# Shaping a minibinder for a Rubisco LSMT substrate-binding domain

The binder covers a mostly helical surface on its target, a Rubisco LSMT substrate-binding domain-containing protein from rosids. Leucines and other nonpolar residues fill much of this patch, alongside loops, glycines and a few arginines.

Target sequence: MMEVKSARGKGKGVPQSLRALARILSCTTPQDLDHLVTEAGQTDGRLARRPLQDMNKEIQAHQMLSSLFIRLIEERNTTLMSLDSRDSSSLCERLPVRKQMAQDLLHGELRILKSASAWLENYCFSLT

Starting binder, 87 residues: MDERFRRFVTAVAEIMLVVLKKYPGKSREELAEEFDKLIERNKDKSPTLVILLQLQKEIVEEASDDILDVIVDVLDDVLEKRRRRSS

The two are predicted to dock like this:
Amino acid sequence: MMEVKSARGKGKGVPQSLRALARILSCTTPQDLDHLVTEAGQTDGRLARRPLQDMNKEIQAHQMLSSLFIRLIEERNTTLMSLDSRDSSSLCERLPVRKQMAQDLLHGELRILKSASAWLENYCFSLT
Amino acid sequence: MDERFRRFVTAVAEIMLVVLKKYPGKSREELAEEFDKLIERNKDKSPTLVILLQLQKEIVEEASDDILDVIVDVLDDVLEKRRRRSS
């Protein structure tokens, strides 16, 4: 399956290749990486598709991704709240059609990002 | 942490970032070909680098544009941390 489904809305997990990259970036010694290379050769040739043996590094890898997804969510929430709250105390309803289109796009993006973030948080919790 | 290992990881991250920033000027197929050339050039020299390049190729072929943006941010963070230690 070639598509990373950002529009499915089913709580789909983070792409395996992104998780693999995060694991590789969490390596601190040549031995860490040599282990991943050996493991790939013993399975299907794909690098870092299995959890790291050091659970602290596995958690760190996925916390790095979680922090990034949380930042992306916060940016979109801030924009959305600005549009939603534009005039509960002031009557600033000046551009309703373009505002609604922006809100719809942001809600779609948020659903996808929140699904990925929830998966990452649950995964990290499961390792503690 | 071994300084040679840190330099290796940094160089791999730089390769990926340089290639990813050519998108969308170059198509994903063209970027995948750049990784194929790098893999062929290094296949007898560094098995570790080859496997890392294979992962990078897979990402270019399969990730959505939104995920590529995430990856660029991750790589920028890694490279920024390296710059702060080197002066």
């Amino acid at each position: 399956m070639m598509e990373v489904k950002s529009a499915r809305g089913k709580g789909k997990g983070v792409p395996q290749s992104l998780r693999a990259l995060a694991r590789i970036l969490s390596c601190t010694t040549p031995q860490d990486l040599d282990h991943l290379v050996t493991e790939a050769g013993q399975t299907d040739g794909r690098l870092a598709r299995r959890p790291l043996q050091d659970m602290n590094k596995e958690i760190q890898a996925h916390q790095m991704l979680s922090s990034l997804f949380i930042r992306l969510i916060e940016e979109r929430n801030t924009t959305l709240m600005s549009l939603d709250s534009r005039d509960s105390s002031s009557l600033c309803e000046r551009l309703p059609v373009r505002k609604q289109m922006a809100q719809d796009l942001l809600h779609g993006e948020l659903r996808i990002l929140k699904s990925a973030s929830a998966w990452l948080e649950n995964y990290c919790f499961s390792l503690t | 942490m071994d300084e040679r290992f840190r330099r290796f990881v940094t160089a791999v991250a730089e390769i990926m970032l340089v290639v990813l920033k050519k998108y969308p000027g170059k198509s994903r197929e063209e970027l995948a070909e750049e990784f194929d050339k790098l893999i062929e050039r290094n296949k007898d020299k560094s098995p570790t680098l080859v496997i890392l390049l294979q992962l990078q190729k897979e990402i270019v072929e399969e990730a959505s544009d939104d995920i590529l943006d995430v990856i660029v941010d991750v790589l920028d963070d890694v490279l920024e941390k390296r710059r702060r230690r080197s002066s």

All structures and outcomes here are computed predictions, not laboratory measurements. Each variant is compared with the parent sequence, the best design up to that point. Substitutions are always in the binder, and target residues are marked as such.

## 1. E58R/I71L

Q: Binder E58, in helix 3, forms salt bridges with target R46 and R49, while I71, in helix 4, touches target L18. What does E58R/I71L do?

A: It is predicted to be beneficial and becomes the parent sequence. R58 lies against target R46 despite their like charges, L71 grazes target L21, and binder D73 gains a salt bridge to target R71. These contacts do not readily explain the gain.

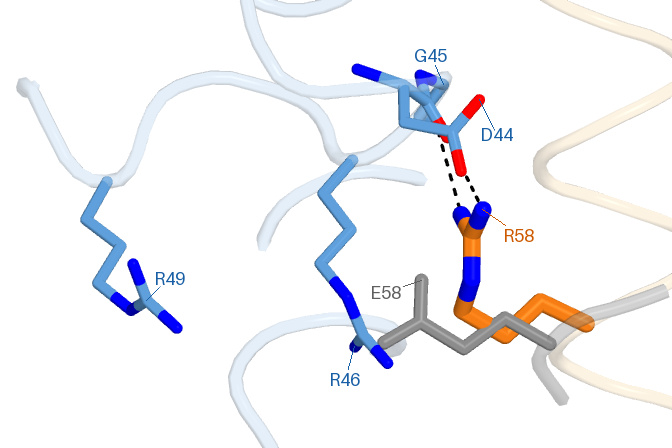
E58R near target R46 and R49, with the old side chain gray, the new one orange and target residues blue. These views use one predicted model apiece and draw its polar contacts as dashes; only those that persist from model to model count as bonds in the text.

## 2. L71K/R82K

Q: In helix 4, L71 grazes target L21 and R82 hydrogen-bonds to the backbone of target L25. How does L71K/R82K fare?

A: It is predicted to diminish binding sharply and is dropped. The binder cannot be placed reliably, so its new contacts are unknown. A charge facing leucines may be costly, though R82K could also contribute.

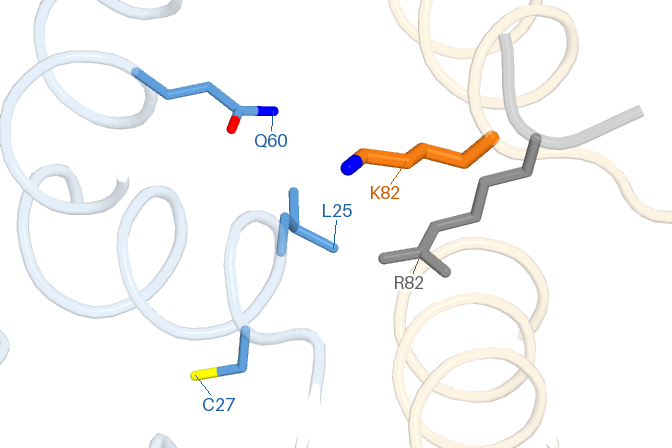
R82K, overlaid on the earlier pose, near target L25 and C27.

## 3. R58N/D73E

Q: Binder R58 rests against target R46, and D73 pairs with target R71. What follows from R58N/D73E?

A: The pair is predicted to boost binding and is kept. N58 hydrogen-bonds to the backbone of target G45, while E73 preserves the salt bridge. A neutral amide probably suits this loop by bonding to its backbone without repelling its arginine.

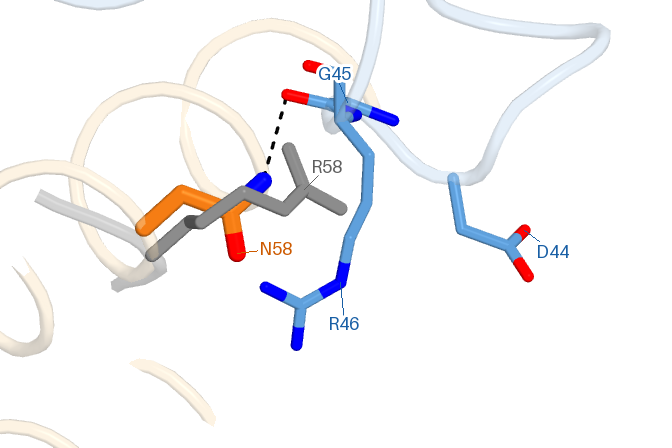
R58N beside target D44, G45 and R46.

## 4. I51M/Q54R/D77L

Q: In helix 3, I51 touches target A40 and G41, and Q54 touches target D44; D77, in helix 4, has no stable partner. What about I51M/Q54R/D77L?

A: This variant is predicted to be strongly deleterious and is discarded. M51 retains only target A40, neither R54 nor L77 engages the target, and binder L55 and V74 lose contacts. A looser fit around target G41 and G45 may be responsible.

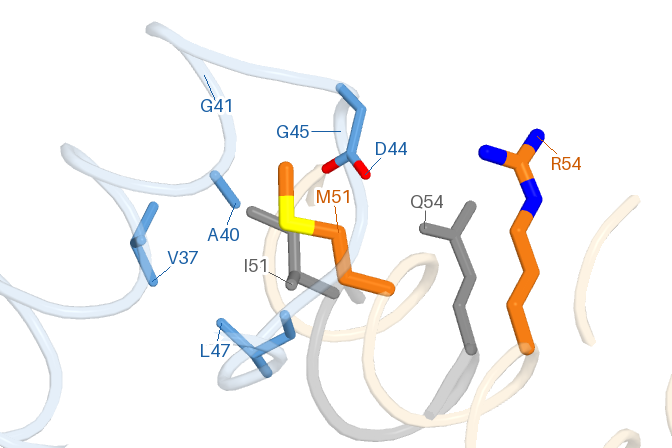
I51M/Q54R near target A40, G41 and D44.

## 5. I51Y/V70L

Q: Binder I51 covers target A40 and G41, while V70, in helix 4, meets target L68, R71 and L72. What does I51Y/V70L change?

A: Predicted binding is greatly diminished, so the parent sequence stays. Y51 contacts target V37 and L47 instead, L70 loses target R71, and binder N58 loses its hydrogen bond. The ring may be too bulky to let helix 3 approach the target's glycines.

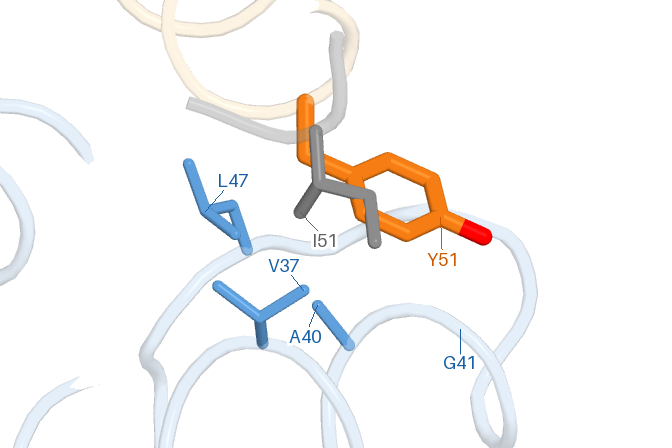
I51Y among target V37, A40, G41 and L47.

## 6. V9W/A13P/I59L

Q: In helix 1, V9 brushes target I24, L25 and C27, and A13 brushes target L25; I59, in helix 3, meets target S17, L18 and L21. How does V9W/A13P/I59L compare?

A: It is predicted to be highly deleterious and is dropped. W9 packs against target I24, L25 and L33 and bonds to the target C27 backbone, but P13 loses contact, L59 loses target L21, and the binder shifts. Proline may disrupt the helix, and tryptophan may crowd the interface.

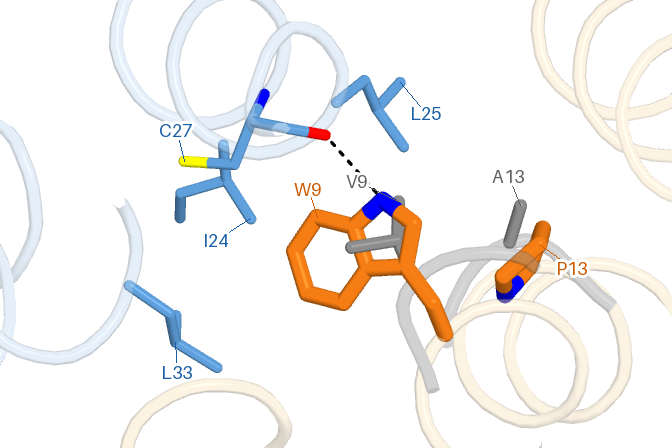
V9W/A13P near target I24, L25, C27 and L33.

## 7. L55I/I59V/D66A

Q: In helix 3, L55 touches target A20 and G45, and I59 touches target S17, L18 and L21; D66, in helix 4, pairs with target R76. What comes of L55I/I59V/D66A?

A: Together they are predicted to be beneficial, and all carry forward. I55 meets target A20, I24 and A48, V59 keeps the same partners, and binder I67 gains target L18. Better nonpolar packing plausibly outweighs the salt bridge lost at A66.

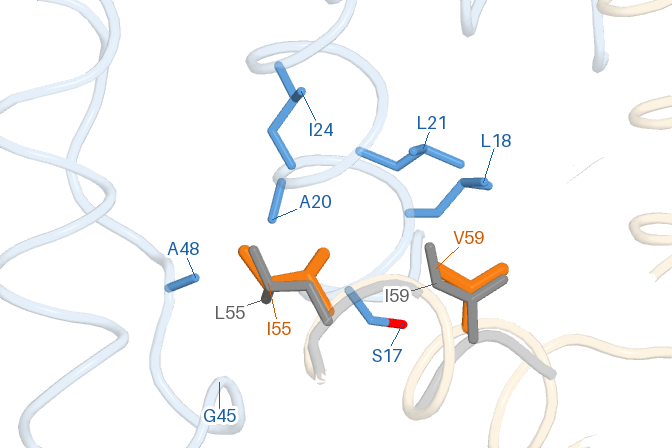
L55I/I59V near target S17, A20, L21, I24 and A48.

## 8. L52T/V70G

Q: Binder L52, in helix 3, contacts target I24 and L33, while V70 contacts target L68, R71 and L72. What is the effect of L52T/V70G?

A: The variant is predicted to boost binding and becomes the parent sequence. T52 keeps only target I24, and G70 makes just slight contact. Binder M16 and I55 now reach target L21, which binder L71 leaves, and I67 gains target F69. Smaller side chains may let their neighbours settle closer.

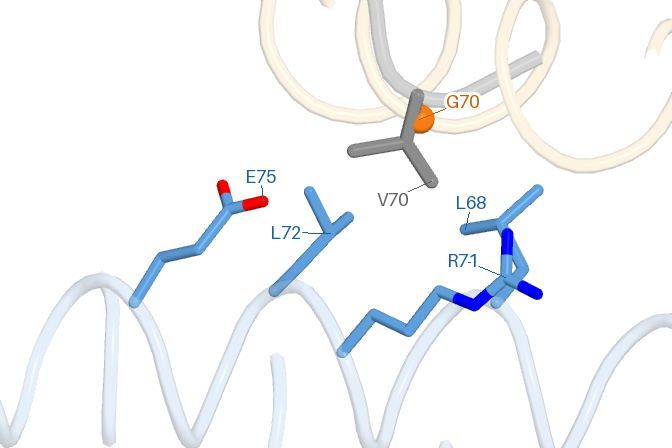
V70G opposite target L68, R71 and L72.

## 9. F5L/E73R/D77L

Q: Binder F5, in helix 1, covers target C27 to P30 and L33, while E73 and D77 both pair with target R71. How does F5L/E73R/D77L fare?

A: It is predicted to be neutral and is not kept. L5 loses target P30, both salt bridges vanish, and R73 sits beside a like charge. Those bridges may contribute little, unless opposing effects cancel.

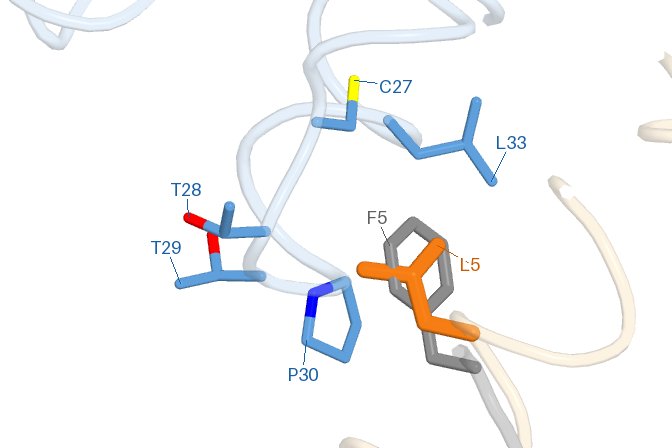
F5L along target C27 to P30 and L33.

## 10. A13F/T52W

Q: Binder A13 lightly touches target L25, and T52 rests on target I24. What happens with A13F/T52W?

A: The pair is predicted to diminish binding and is set aside. F13 reaches target L21, I24 and L25, and W52 reaches target I24 and L33. However, binder V9 loses target L25 and binder I55 loses target I24, suggesting that the rings displace existing packing.

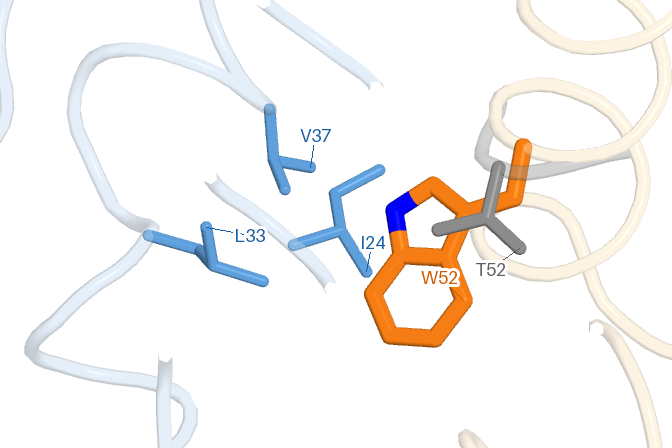
T52W near target I24, L33 and V37.

## 11. F5V/M16F

Q: In helix 1, F5 lies across target C27 to P30 and L33, and M16 touches target L21. What does F5V/M16F bring?

A: A boost in predicted binding makes this the parent sequence. V5 holds the loop but releases target L33, and F16 keeps target L21. Binder D2 gains contact with target P30 and a backbone-to-backbone hydrogen bond with target T28. Valine may let the binder's N-terminus approach the loop, although neither substitution is tested alone.

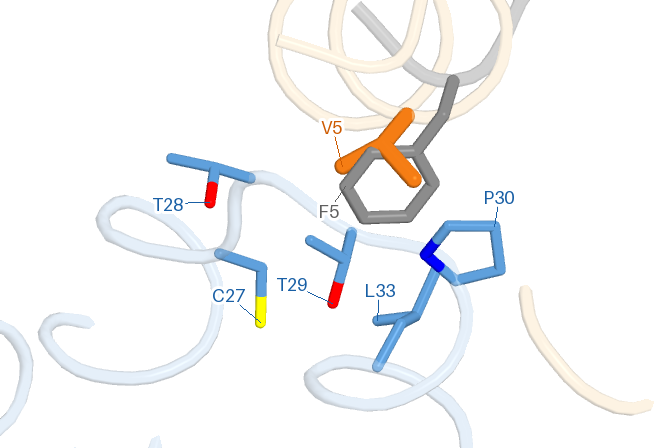
F5V beside target C27 to P30 and L33.

## 12. M1L/V9F

Q: Binder M1, at the N-terminus, touches target T28, and V9 touches target L25. How does M1L/V9F compare?

A: It is predicted to be deleterious and is dropped. L1 keeps its partner and F9 adds target I24, but binder V5 loses target C27 and I51 loses target A40 and G41. The same losses accompany W9 in variant 6, so a large ring here may tilt the binder.

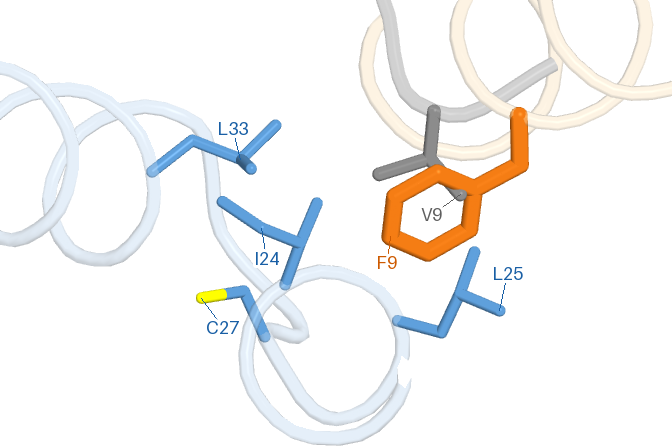
V9F near target I24, L25, C27 and L33.

## 13. Q54H/I55T/V78D

Q: Binder Q54 meets target G45 and R46, I55 meets target A20, L21 and A48, and V78, in helix 4, meets target L25. What about Q54H/I55T/V78D?

A: Binding is predicted to diminish, leaving the parent sequence in place. H54 and D78 have no lasting contacts, T55 trades target A48 for I24, and binder I51 leaves target G41, D44 and G45. Polar groups at 55 and 78 probably match their nonpolar partners poorly.

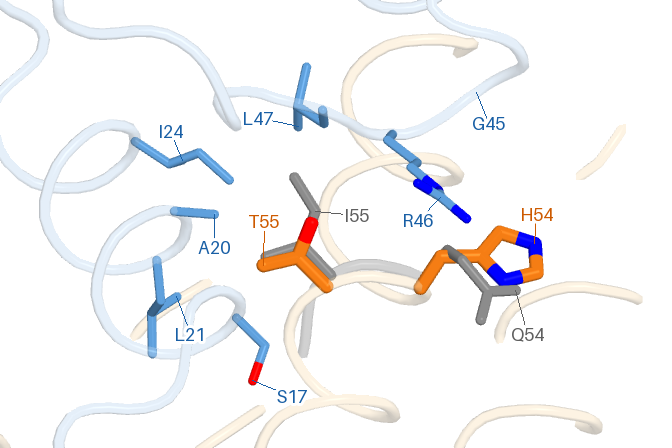
Q54H/I55T near target A20, L21, I24, G45 and R46.

## 14. I67V/V72I

Q: In helix 4, I67 contacts target L18 and F69, while V72 has no regular target partner. What does I67V/V72I do?

A: The predicted effect is neutral, and the parent sequence stays. V67 keeps both partners, I72 remains unengaged, and binder A66 gains target L72. Both positions seem to tolerate these small nonpolar changes.

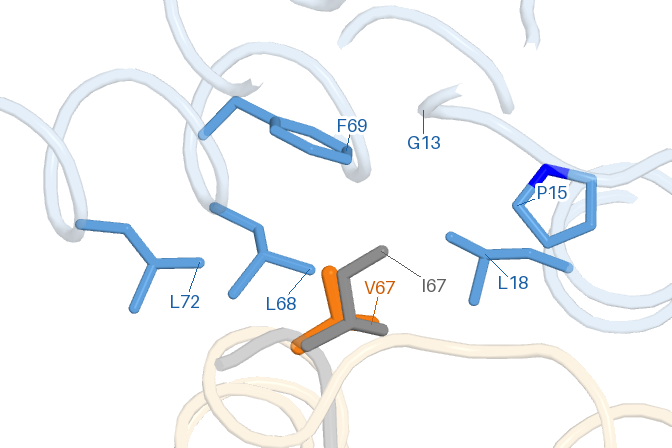
I67V near target L18 and F69.

## 15. Q54N/E62N/I67Y

Q: Binder Q54 touches target G45 and R46, E62 in helix 3 hydrogen-bonds to target S17, and I67 touches target L18 and F69. What follows from Q54N/E62N/I67Y?

A: The combination is predicted to be strongly deleterious and is discarded. N54 only skims the loop, and N62 loses the hydrogen bond. Y67 bonds to the target G13 backbone and reaches target P15, F69, L72 and L113. These additions apparently cannot offset losses along helix 3, where I51 also sheds contacts.

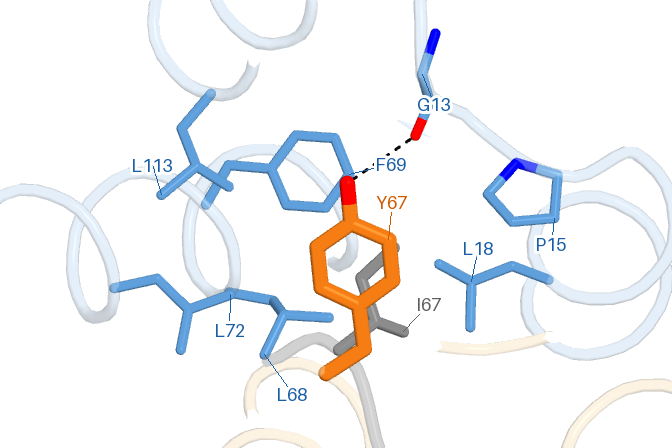
I67Y among target G13, P15, F69, L72 and L113.

## 16. M1T/T48I

Q: Binder M1 rests on target T28, and T48, in helix 3, on target V37. How does M1T/T48I fare?

A: It is predicted to diminish binding and is not kept. I48 still meets target V37, but T1 only brushes target P30, and binder D2 loses its backbone bond to target T28. A disturbed N-terminus may explain the decline.

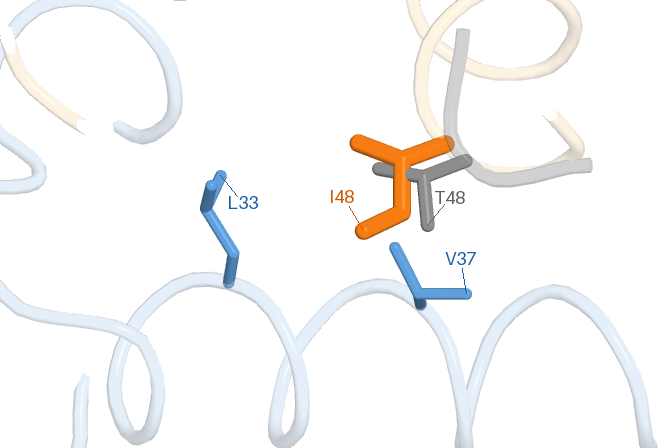
T48I near target L33 and V37.

## 17. F16V/E62P

Q: Binder F16 lies against target L21, and E62 bonds to target S17. What comes of F16V/E62P?

A: Predicted binding is sharply diminished, and the variant is dropped. Neither new residue holds a target contact, and binder I67 loses target L18. Valine is probably too short to reach, while proline removes a hydrogen-bonding side chain and may distort helix 3.

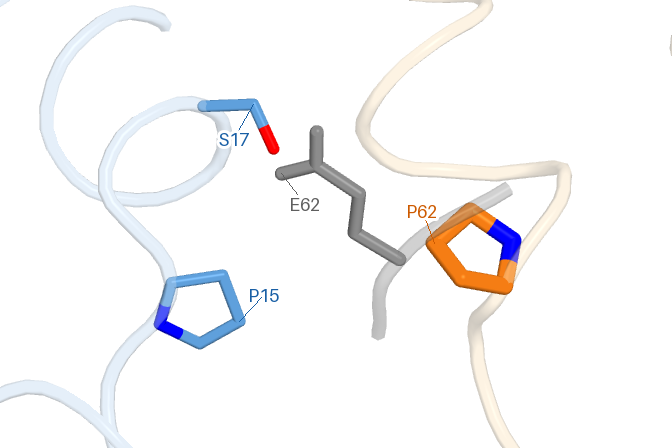
E62P near target P15 and S17.

## 18. I51R/E73L

Q: Binder I51 spans target V37, A40, G41, D44 and G45, while E73 pairs with target R71. What is the effect of I51R/E73L?

A: The pair is predicted to be deleterious and is set aside. R51 touches only target V37 and L47, and L73 meets target R71 without a salt bridge. Since variant 9 loses that bridge with little net effect, I51R is the likelier cause.

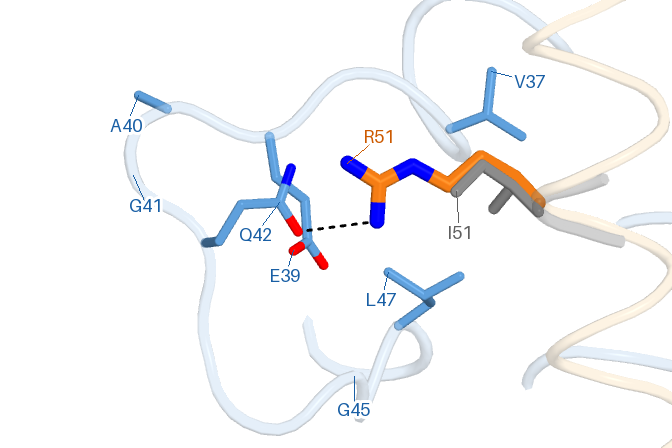
I51R among target V37, A40, G41, G45 and L47.

## What the target wants from a binder

Variant 11 is the best design overall, predicted to bind far better than the start and with a confidently modelled interface. It carries F5V/M16F/L52T/L55I/E58N/I59V/D66A/V70G/I71L/D73E.

Final binder: MDERVRRFVTAVAEIFLVVLKKYPGKSREELAEEFDKLIERNKDKSPTLVITLQIQKNVVEEASDAILDGLVEVLDDVLEKRRRRSS

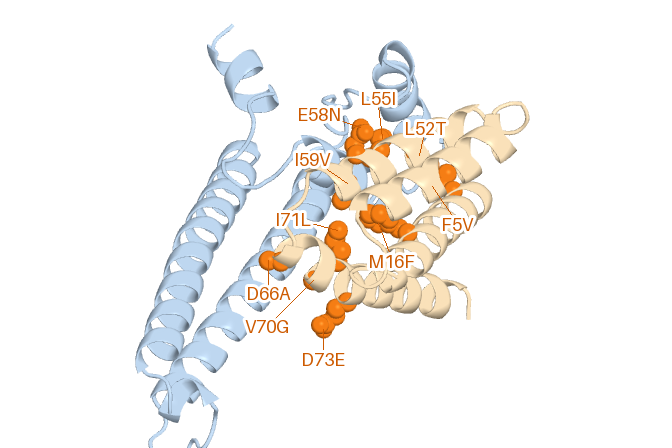
The final complex, with the target pale blue, the binder pale orange and side chains that differ from the start as orange spheres.

Because substitutions come in groups, preferences at single positions are inferences. The predictions favor compact nonpolar side chains along binder helix 3: I51 against target A40 and G41, with I55 and V59 around target L21. Beside them, polar Q54 and N58 meet target G45 and R46, and E62 bonds to target S17.

In helix 4, nonpolar I67, L71, V74 and V78 cover the target's leucines, and R82 bonds to target backbone. Small residues are favored at binder positions 5, 52 and 70, while position 16 appears to need enough length to reach target L21. Salt bridges seem less important than close fit and backbone hydrogen bonds, such as that between binder D2 and target T28.

The predictions disfavor aromatic rings at binder positions 9, 13, 51, 52 and 67, charges at 51, 71 and 78, proline within helices, and changes that pull helix 3 away from target G41 and G45.